The target is the copper chaperone CopZ from Thermoflavifilum, possibly one domain of it: MQVKMFEVKGMHCEGCVQNVRKALQALPGVIDVQVSLTPPQAIISMEDDLAFSRLQEAVSQSGHYTLSEIKEQTEAKPVEKPSFFKKWFTHKKSCCQ

The starting binder is a nanobody of 126 residues: QVQLQESGGGLVQAGGSLRLSCAASGNFRILINMGWYRQAPGKERELVASIRVFGSTYYADSVKGRFTISRDNAKNTVYLQMNSLKPEDTAVYYCAADDNFRPPGPATREEEYDYWGQGTQVTVSS

A model of the two together, with the target as the first chain:
């Protein structure tokens, strides 16, 4: 059994999060999946012989999602939130590609 | 339902070492935070150390440099290596865990932990 964390590109709303979670959870050999939108990440526990390509294939079938393996740092970083950019944030209406 | 089982406690002379283990069973969810608390007779329970699933750690000042927390994610097991033990370390040591995917950093507040073991006695003689 192995546990890995991934950045998930292409998620923009809670519908995307549910699509990614469901696609990964349905994959044989995946035990548990937790997905967040902010930051856009997934943590997956799975059998030792489950290849990364299988994970990527699973999310690609549910939408335009890309996984990149990451590791947490030993120290937490503060979340930077530049307030002057809030006015320019635009909502993408297409959620689940 | 998560069940936590501590082991490795016992009697040791001052300056000695012990290694505590805590295995989680009955859970298919990833345990995000795991940690150790201790309670000496007549004192409040205190956080000793905690560790996040990918290695972010916290240590109480009283144990820094002497204790090392680690985990085996494949076995859902957390360890506490206790070196240079002092009589003041005598307490019941409790394993605690949660499964919430929260912001980065180790969990340090007692209310963040949903699962608790029954405790293991550590006694350090002078």
């Amino acid at each position: 059994m192995q546990v890995k964390m991934f950045e998930v590109k292409g998620m923009h709303c809670e519908g995307c999060v549910q699509n990614v979670r469901k696609a990964l959870q349905a994959l044989p050999g995946v035990i548990d999946v937790q997905v967040s939108l902010t930051p856009p990440q997934a943590i997956i526990s799975m059998e030792d012989d489950l290849a990364f390509s299988r994970l990527q294939e699973a999310v690609s079938q549910s939408g335009h999602y890309t996984l990149s393996e990451i590791k947490e740092q030993t120290e937490a970083k503060p979340v930077e939130k530049p307030s002057f950019f809030k006015k320019w944030f635009t909502h993408k209406k297409s959620c689940c590609q | 339902q998560v069940q936590l089982q501590e082991s490795g406690g016992g009697l040791v002379q001052a300056g000695g070492s012990l290694r505590l283990s805590c295995a989680a069973s009955g859970n298919f969810r990833i345990l995000i935070n795991m940690g150790w608390y201790r309670q000496a007779p007549g004192k409040e329970r205190e956080l000793v150390a905690s560790i996040r699933v990918f290695g972010s750690t916290y240590y109480a000042d009283s144990v820094k440099g002497r204790f090392t927390i680690s985990r085996d994610n494949a076995k859902n097991t957390v360890y506490l290596q206790m070196n240079s033990l002092k009589p003041e370390d005598t307490a019941v040591y409790y394993c605690a865990a949660d499964d919430n995917f929260r912001p980065p950093g180790p969990a340090t507040r007692e209310e963040e932990y949903d699962y608790w073991g029954q405790g293991t006695q550590v006694t350090v003689s002078s």

The site spans target strands carrying Val3, Met5, Asp32 to Ser36, Gln41 to Ile43 and Ser45, with loop residues including Pro39 and Ile70 to Ala76. The nanobody meets it mainly through its three binding loops, CDR1, CDR2 and CDR3, and is numbered sequentially along its chain. All structures and outcomes here come from a structure prediction model, and none has been measured in an experiment. Each mutant is made from, and compared with, the current lead, meaning the best design so far.

Q: What happens when the starting binder takes Phe54Leu and Ser56Lys in CDR2, plus Gly105Asn in CDR3?

A: This mutant is expected to be a much stronger binder and becomes the current lead, with all three swaps carried forward. Phe54 lies against the target's Val3, Lys4, Met5, Ile43 and Glu72, whereas the smaller Leu54 settles on the hydrophobic Met5 and Ile70. Ser56 hydrogen-bonds to the backbone of target Gln73; Lys56 instead makes a backbone hydrogen bond with Glu72 and rests against Glu75, an acidic neighborhood that plausibly suits a positive charge. Position 105 loses its faint touch on target Ala76, and the binder's Phe101 gains target Pro39. No single swap can be given the credit.

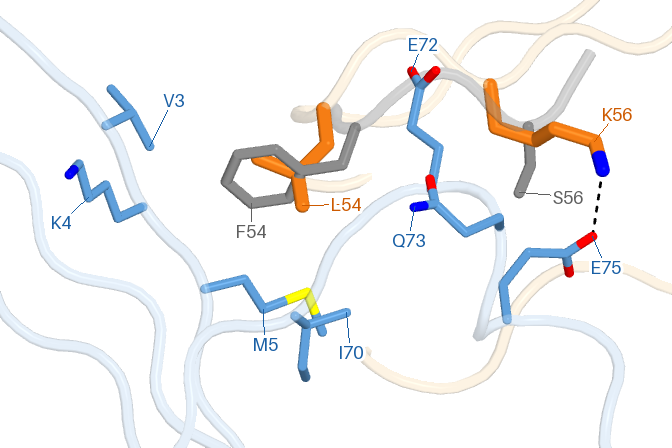
Phe54Leu and Ser56Lys near target Met5, Ile70, Glu72 and Glu75, with old side chains gray, new ones orange and target residues blue. These views use one predicted model apiece and draw its polar contacts as dashes; some don't hold up in repeat predictions, and the text doesn't count them.

Q: What about Lys56Gly in CDR2 with Pro103Arg in CDR3?

A: The predicted effect is strongly negative. Gly56 gives up the lysine's contacts with target Glu72 and Glu75 and only grazes Gln73 and Thr74, while Arg103 loses the proline's light touch on Glu75. The binder moves, its Arg52 gaining a salt bridge to target Glu72 and its Phe101 leaving Pro39. Both swaps add backbone freedom, which may loosen the loops.

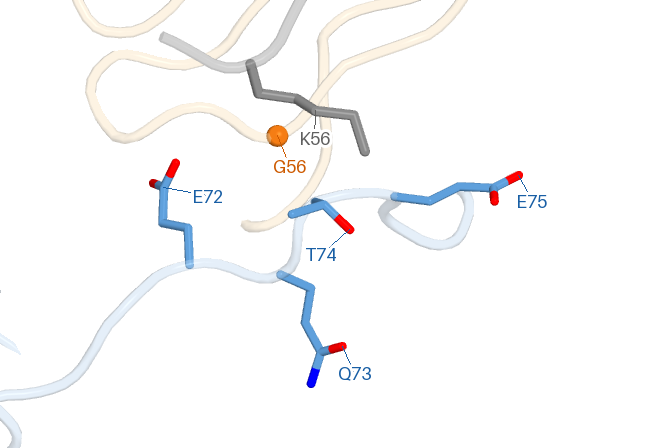
Lys56Gly beside target Glu72, Gln73, Thr74 and Glu75.

Q: How does the binder fare with Ile30Thr, Leu54Pro and Pro103Leu, one in each CDR?

A: The trio is predicted to diminish binding sharply, and the model cannot place the mutant reliably. In the current lead, Ile30 makes a backbone hydrogen bond with target Gln34 and leans on Ser45, Leu54 covers Met5 and Ile70, and Pro103 brushes Glu75. Threonine is more polar than isoleucine, and moving prolines can reshape loops, but the culprit is unresolved.

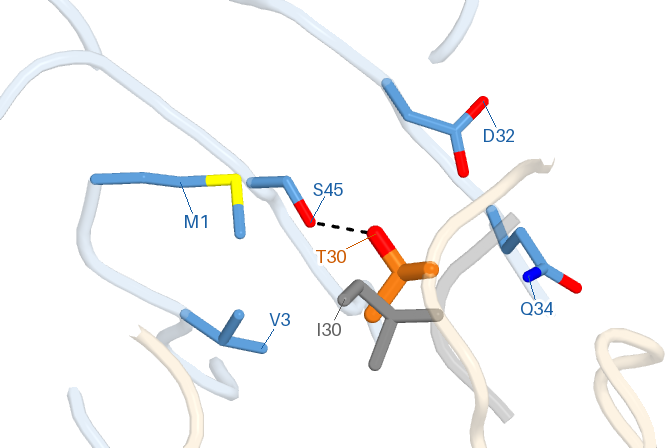
Ile30Thr among target Val3, Asp32, Gln34 and Ser45.

Q: What do Phe28Leu in CDR1 and Gly55Val in CDR2 do together?

A: They are expected to make a weaker binder. Phe28 only skims target Asp32, and Leu28 makes no lasting contact. Gly55 has a backbone hydrogen bond with target Glu72, which Val55 exchanges for contact with Gln73. Valine branches close to the backbone and may fit this turn poorly, though the lost aromatic ring could matter too.

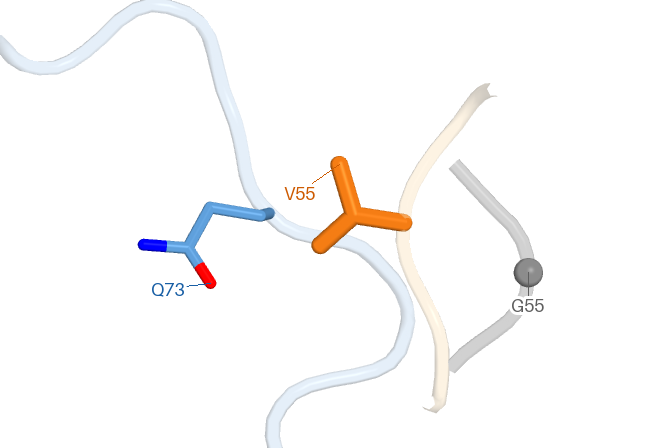
Gly55Val by target Gln73, with the old binder laid onto the new pose.

Q: And the neighboring CDR2 swaps Gly55Arg and Lys56Gly?

A: These are predicted to be very harmful, leaving the binder's position uncertain. Both original residues make backbone hydrogen bonds with target Glu72, and Lys56 also reaches Glu75. The loop keeps its net charge, so charge alone seems insufficient. Both mutants carrying Gly56 fare badly, although neither isolates it.

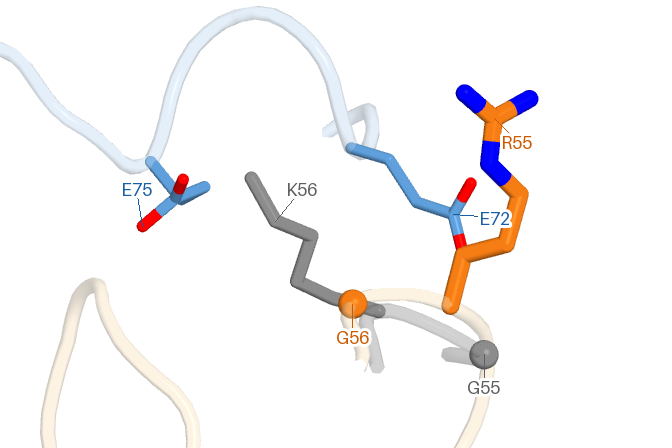
Gly55Arg and Lys56Gly near target Glu72 and Glu75, with the mutant laid onto the earlier design's pose.

Q: What is the effect of Val53Arg, alone, in CDR2?

A: It is predicted to diminish binding greatly, and no dependable complex emerges. Val53 sits at the edge of the target's Val3 and Ile43, hardly touching them. A long, charged side chain probably finds neither room nor a partner on that hydrophobic patch, so even a light contact can mark a demanding position.

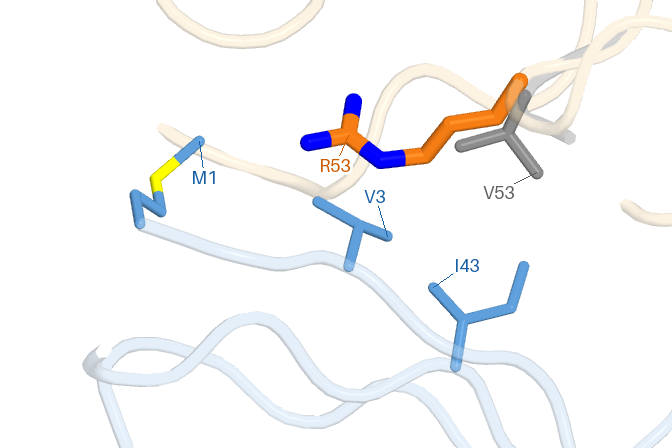
Val53Arg near target Met1, Val3 and Ile43, with the mutant laid onto the earlier design's pose.

Q: What follows from Arg29Leu in CDR1?

A: The swap is predicted to be harmless but no improvement, so the current lead stays. Arg29 lies against target Gln34, whereas Leu29 just brushes Asp32. In this background, neither the arginine's charge nor its contact appears essential.

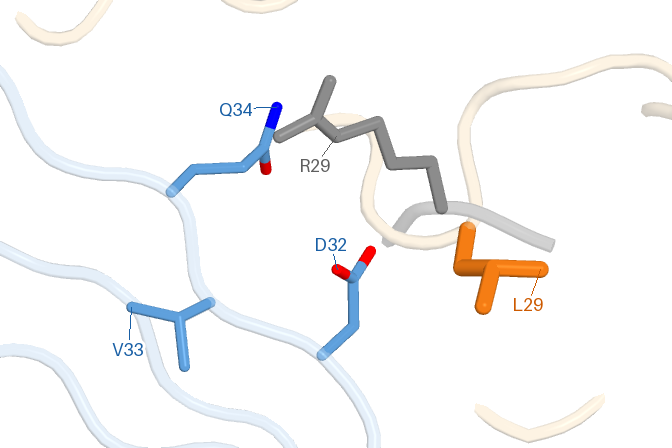
Arg29Leu beside target Asp32, Val33 and Gln34.

Q: How does Phe101Arg in CDR3 play out?

A: The mutant is expected to be a far weaker binder, with no trustworthy placement on the target. Phe101 spreads across target Met5, Gln34, Val35, Ser36, Pro39, Gln41, Ala42 and Ile43. That uncharged surface likely suits a flat, hydrophobic ring much better than a flexible, charged chain that is costly to take out of water.

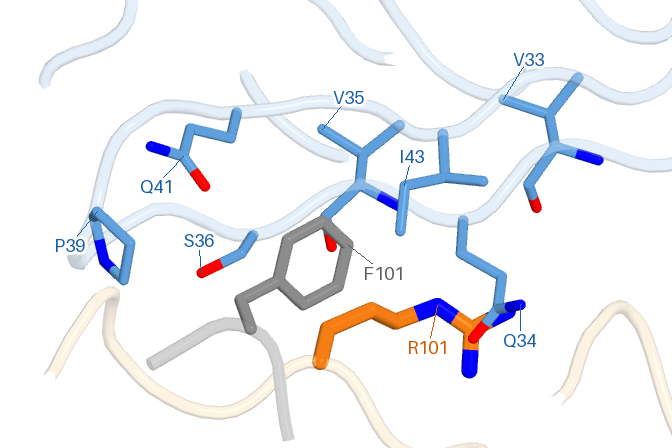
Phe101Arg over target Gln34, Ser36, Pro39, Gln41 and Ile43, with the mutant laid onto the earlier design's pose.

Q: What if Arg29Gln and Ile30Leu in CDR1 are combined with Phe101Met in CDR3?

A: The predicted effect is heavily negative, and the model settles on no convincing arrangement. The original Arg29 and Ile30 both meet target Gln34, beside the patch that Phe101 covers. Methionine is hydrophobic but lacks the ring's broad, rigid face, which may be the trouble. The altered branching at binder position 30 could also contribute.

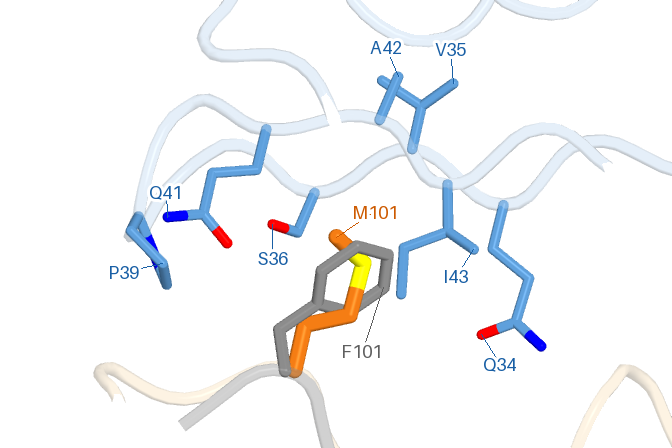
Phe101Met over target Gln34, Ser36, Pro39, Gln41 and Ile43.

Q: What does Gly55Leu in CDR2 do by itself?

A: Its predicted effect is neutral, and it is not kept. Leu55 loses the glycine's backbone hydrogen bond with target Glu72 and holds no contact of its own. The binder's Arg52, however, now lies against Glu72 and forms a salt bridge, perhaps compensating. Position 55 therefore seems not to require glycine.

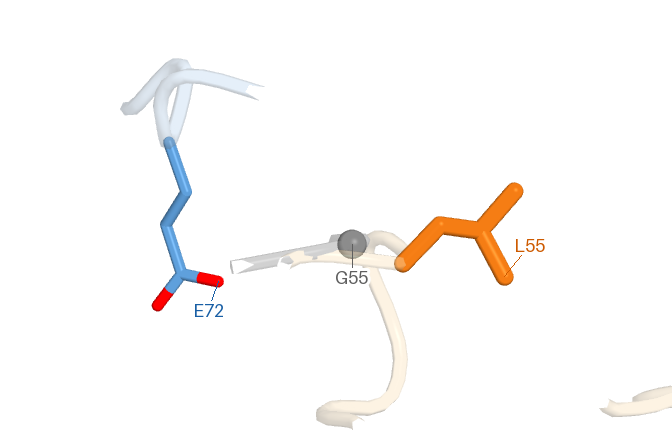
Gly55Leu next to target Glu72.

Q: What comes of Leu54Trp in CDR2 with Asp99His in CDR3?

A: The pair is predicted to be severely harmful. Trp54 keeps target Met5 but exchanges Ile70 for Ile43 and Gln73, while His99, like the aspartate, only grazes Gln34. The binder shifts, parting its Arg29 from target Gln34, its Ile32 from Ile43 and its Phe101 from Pro39. The bulky tryptophan may push it out of register, though the histidine is not cleared.

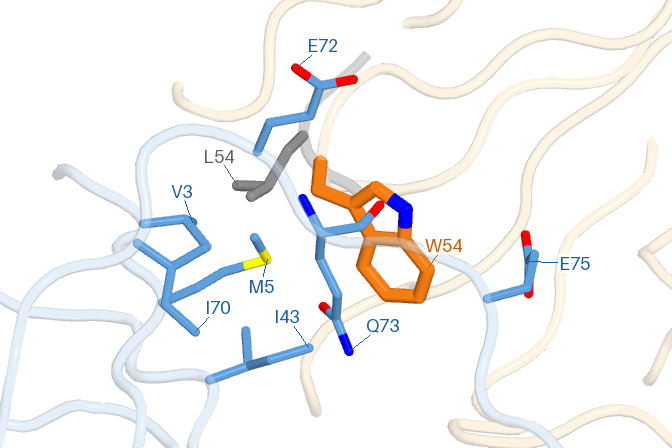
Leu54Trp among target Met5, Ile43, Ile70 and Gln73.

Q: How about Leu54Phe and Lys56Arg in CDR2, together with Phe101Pro in CDR3?

A: A much weaker binder is expected, and its docking is unresolved. The swaps affect the contacts of Leu54 with target Met5 and Ile70, of Lys56 with Glu72 and Glu75, and of Phe101 with the strands. The starting binder docks with Phe54, and arginine preserves the charge, so suspicion falls mainly on proline, which removes the ring and constrains CDR3.

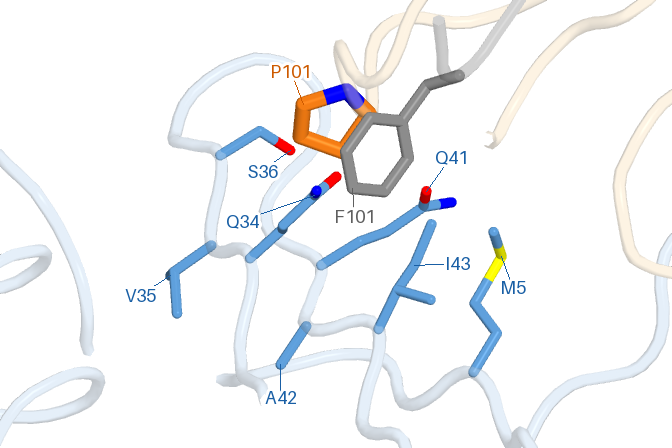
Phe101Pro over target Met5, Gln34, Ser36, Gln41 and Ile43.

Q: What does Asp99Ser in CDR3 bring?

A: It is predicted to boost binding, and this mutant becomes the current lead. Both aspartate and serine make only glancing contact with target Gln34, so the contacts at this position do not explain the gain. One possibility is that shedding a negative charge helps near a strand that carries the target's Asp32.

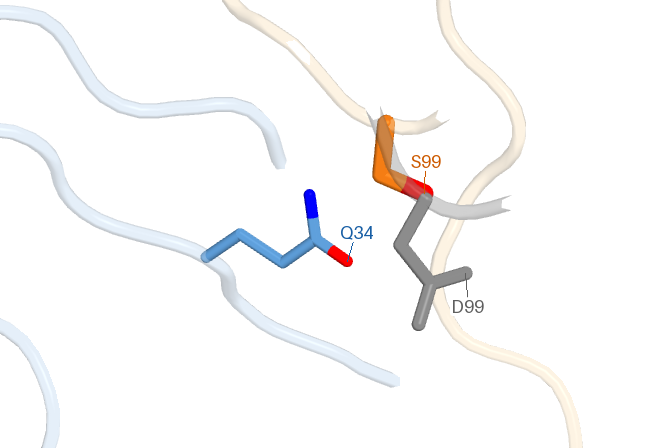
Asp99Ser beside target Gln34.

Q: What is the result of Ile30Asp in CDR1 with Phe101Ser and Arg102Met in CDR3?

A: The combination is predicted to diminish binding drastically, with no credible complex. In the current lead, Ile30 nestles against target Asp32, Ile43, Ile44 and Ser45, and Arg102 joins Phe101 on Pro39. Aspartate would put like charges together near target Asp32, while serine would leave most of the ring's patch uncovered. Either could be costly, and the methionine's share is unknown.

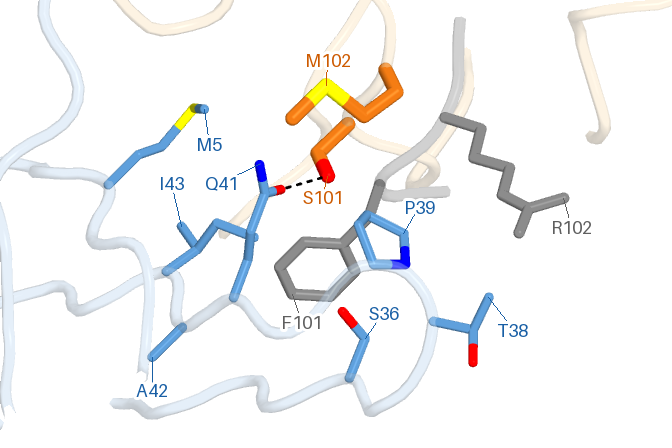
Phe101Ser and Arg102Met near target Ser36, Pro39, Gln41 and Ile43.

Q: What happens with Leu54Asn alone in CDR2?

A: The predicted effect is negative. Leu54 by now lies against target Met5, Ile70 and Gln73, with a backbone hydrogen bond to Gln73. Asn54 keeps Met5 and hydrogen-bonds to Glu75 and the backbone of Ile70, but the binder's Arg52 and Val53 also lose their hold on target Gln73. The new polar bonds apparently do not repay the lost hydrophobic fit and loop contacts.

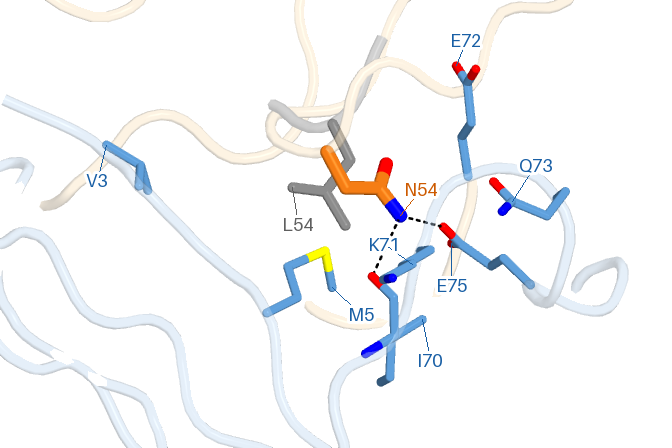
Leu54Asn among target Met5, Ile70, Gln73 and Glu75.

Q: And Pro104Asp in CDR3?

A: This mutant is expected to be a weaker binder. Pro104 lightly touches target Ala76, and Asp104 keeps no contact. The binder slides, with its Arg29 and Ile30 trading hydrogen bonds to target Gln34 for bonds to Asp32, and its Arg52 leaving Gln73. Proline may help shape the loop, or aspartate may be unwelcome near target Glu75.

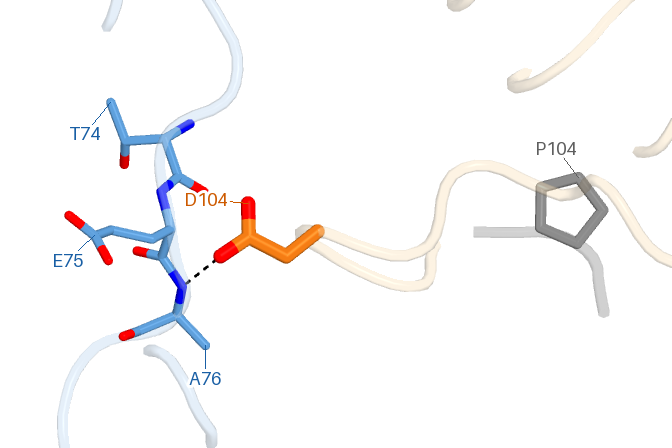
Pro104Asp near target Thr74, Glu75 and Ala76, with the old binder laid onto the new pose.

Q: What do Ile32Val in CDR1, Leu54Lys in CDR2 and Phe101Asn in CDR3 add up to?

A: They are predicted to be highly harmful, and the model finds no reliable fit. The binder's Ile32 rests on target Ile43, which valine may be too short to reach. Lysine brings a charge to target Met5 and Ile70, and asparagine puts a small polar group where the ring was. All three reduce hydrophobic cover, so the blame cannot be divided.

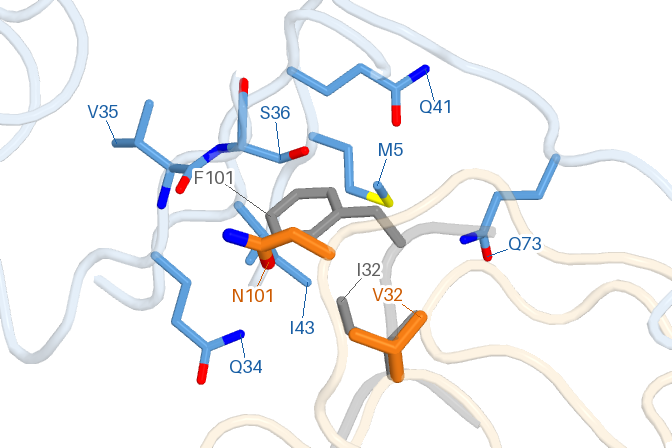
Ile32Val and Phe101Asn near target Met5, Gln34, Gln41 and Ile43, with the mutant laid onto the earlier design's pose.

Q: How do Ile30Val in CDR1 and Ser99Tyr in CDR3 work out?

A: They are predicted to boost binding greatly, and both pass into the new current lead. Val30 keeps the backbone hydrogen bond with target Gln34 but drops the isoleucine's contacts with Asp32, Ile43, Ile44 and Ser45. Tyr99 lies against Gln34, which serine only grazes, and its ring plausibly suits the flat amide. The binder's Arg29 trades a hydrogen bond to target Gln34 for a salt bridge with Asp32, and its framework Asn73 meets Val3. Binder Val53 and Phe101 let go of target Ile43 and Met5, respectively. Neither swap is tested alone, so the gain belongs to the pair.

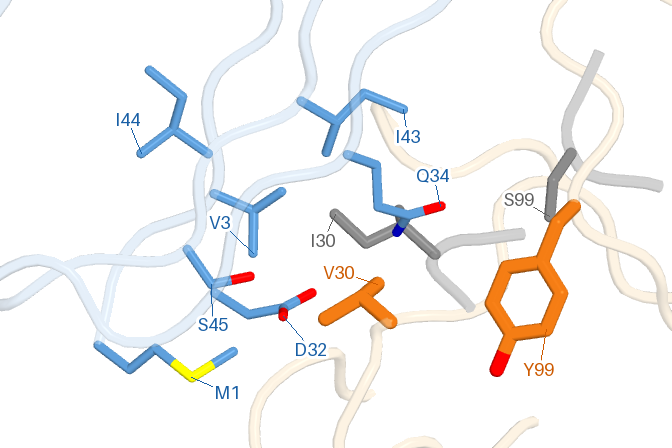
Ile30Val and Ser99Tyr near target Asp32, Gln34, Ile43 and Ser45.

Q: What does Phe101Arg in CDR3 do in this background?

A: The predicted effect is again strongly negative. Phe101 covers target Gln34 to Ser36, Pro39 and Gln41 to Ile43. With arginine, the binder docks in a different way, and Arg101 lies against target Gln25 and hydrogen-bonds to it. Even with Tyr99 present, the original arrangement seems to depend on the phenylalanine.

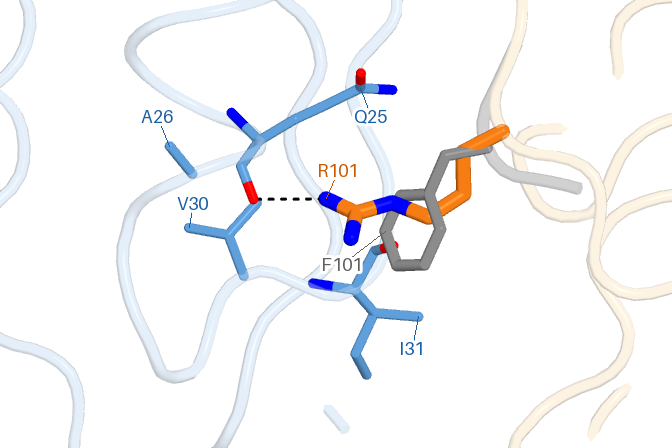
Phe101Arg near target Gln25, Ala26, Val30 and Ile31, with the old binder laid onto the new pose.

The best design overall carries Ile30Val, Phe54Leu, Ser56Lys, Asp99Tyr and Gly105Asn. It is expected to be a much stronger binder than the start, and its interface is modelled with confidence.

Its sequence is: QVQLQESGGGLVQAGGSLRLSCAASGNFRVLINMGWYRQAPGKERELVASIRVLGKTYYADSVKGRFTISRDNAKNTVYLQMNSLKPEDTAVYYCAADYNFRPPNPATREEEYDYWGQGTQVTVSS

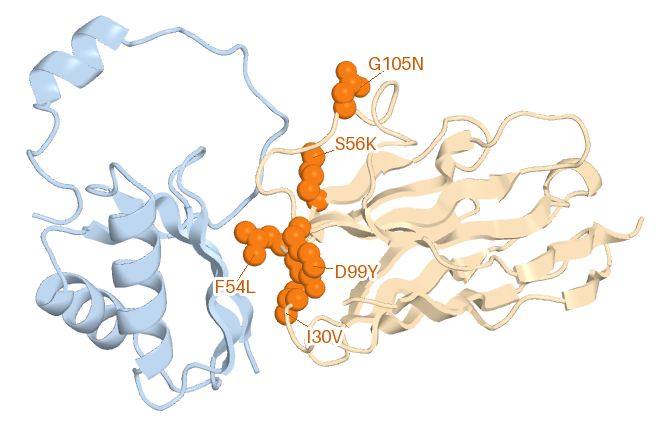
The whole final complex, with the target pale blue, the binder pale orange and the side chains that differ from the start as orange spheres.

For this target, the predictions favor a binder built around Phe101, a flat hydrophobic ring spanning the target's Gln34 to Ser36, Pro39 and Gln41 to Ile43. They also favor a medium-sized hydrophobic residue at binder position 54, with leucine fitting target Met5, Ile70 and Gln73. Target Gln34 is best served by a backbone hydrogen bond from Val30 together with the ring of Tyr99, and position 99 does better with serine than with aspartate. Supporting contacts come from binder Ile32 on target Ile43, Arg29 on Asp32, Arg52 on Gln73, Arg102 on Pro39, and Pro103 on Glu75 and Ala76. Binder positions 29 and 55 each tolerate leucine, while the separate worth of Lys56 and Asn105 is unproven.

The clearest things to avoid, by these predictions, are arginine at binder position 53 or 101, asparagine at 54 and aspartate at 104. Other replacements for Phe101, tryptophan, proline or lysine at 54, and glycine at 56 are suspect too, though they appear only alongside other swaps.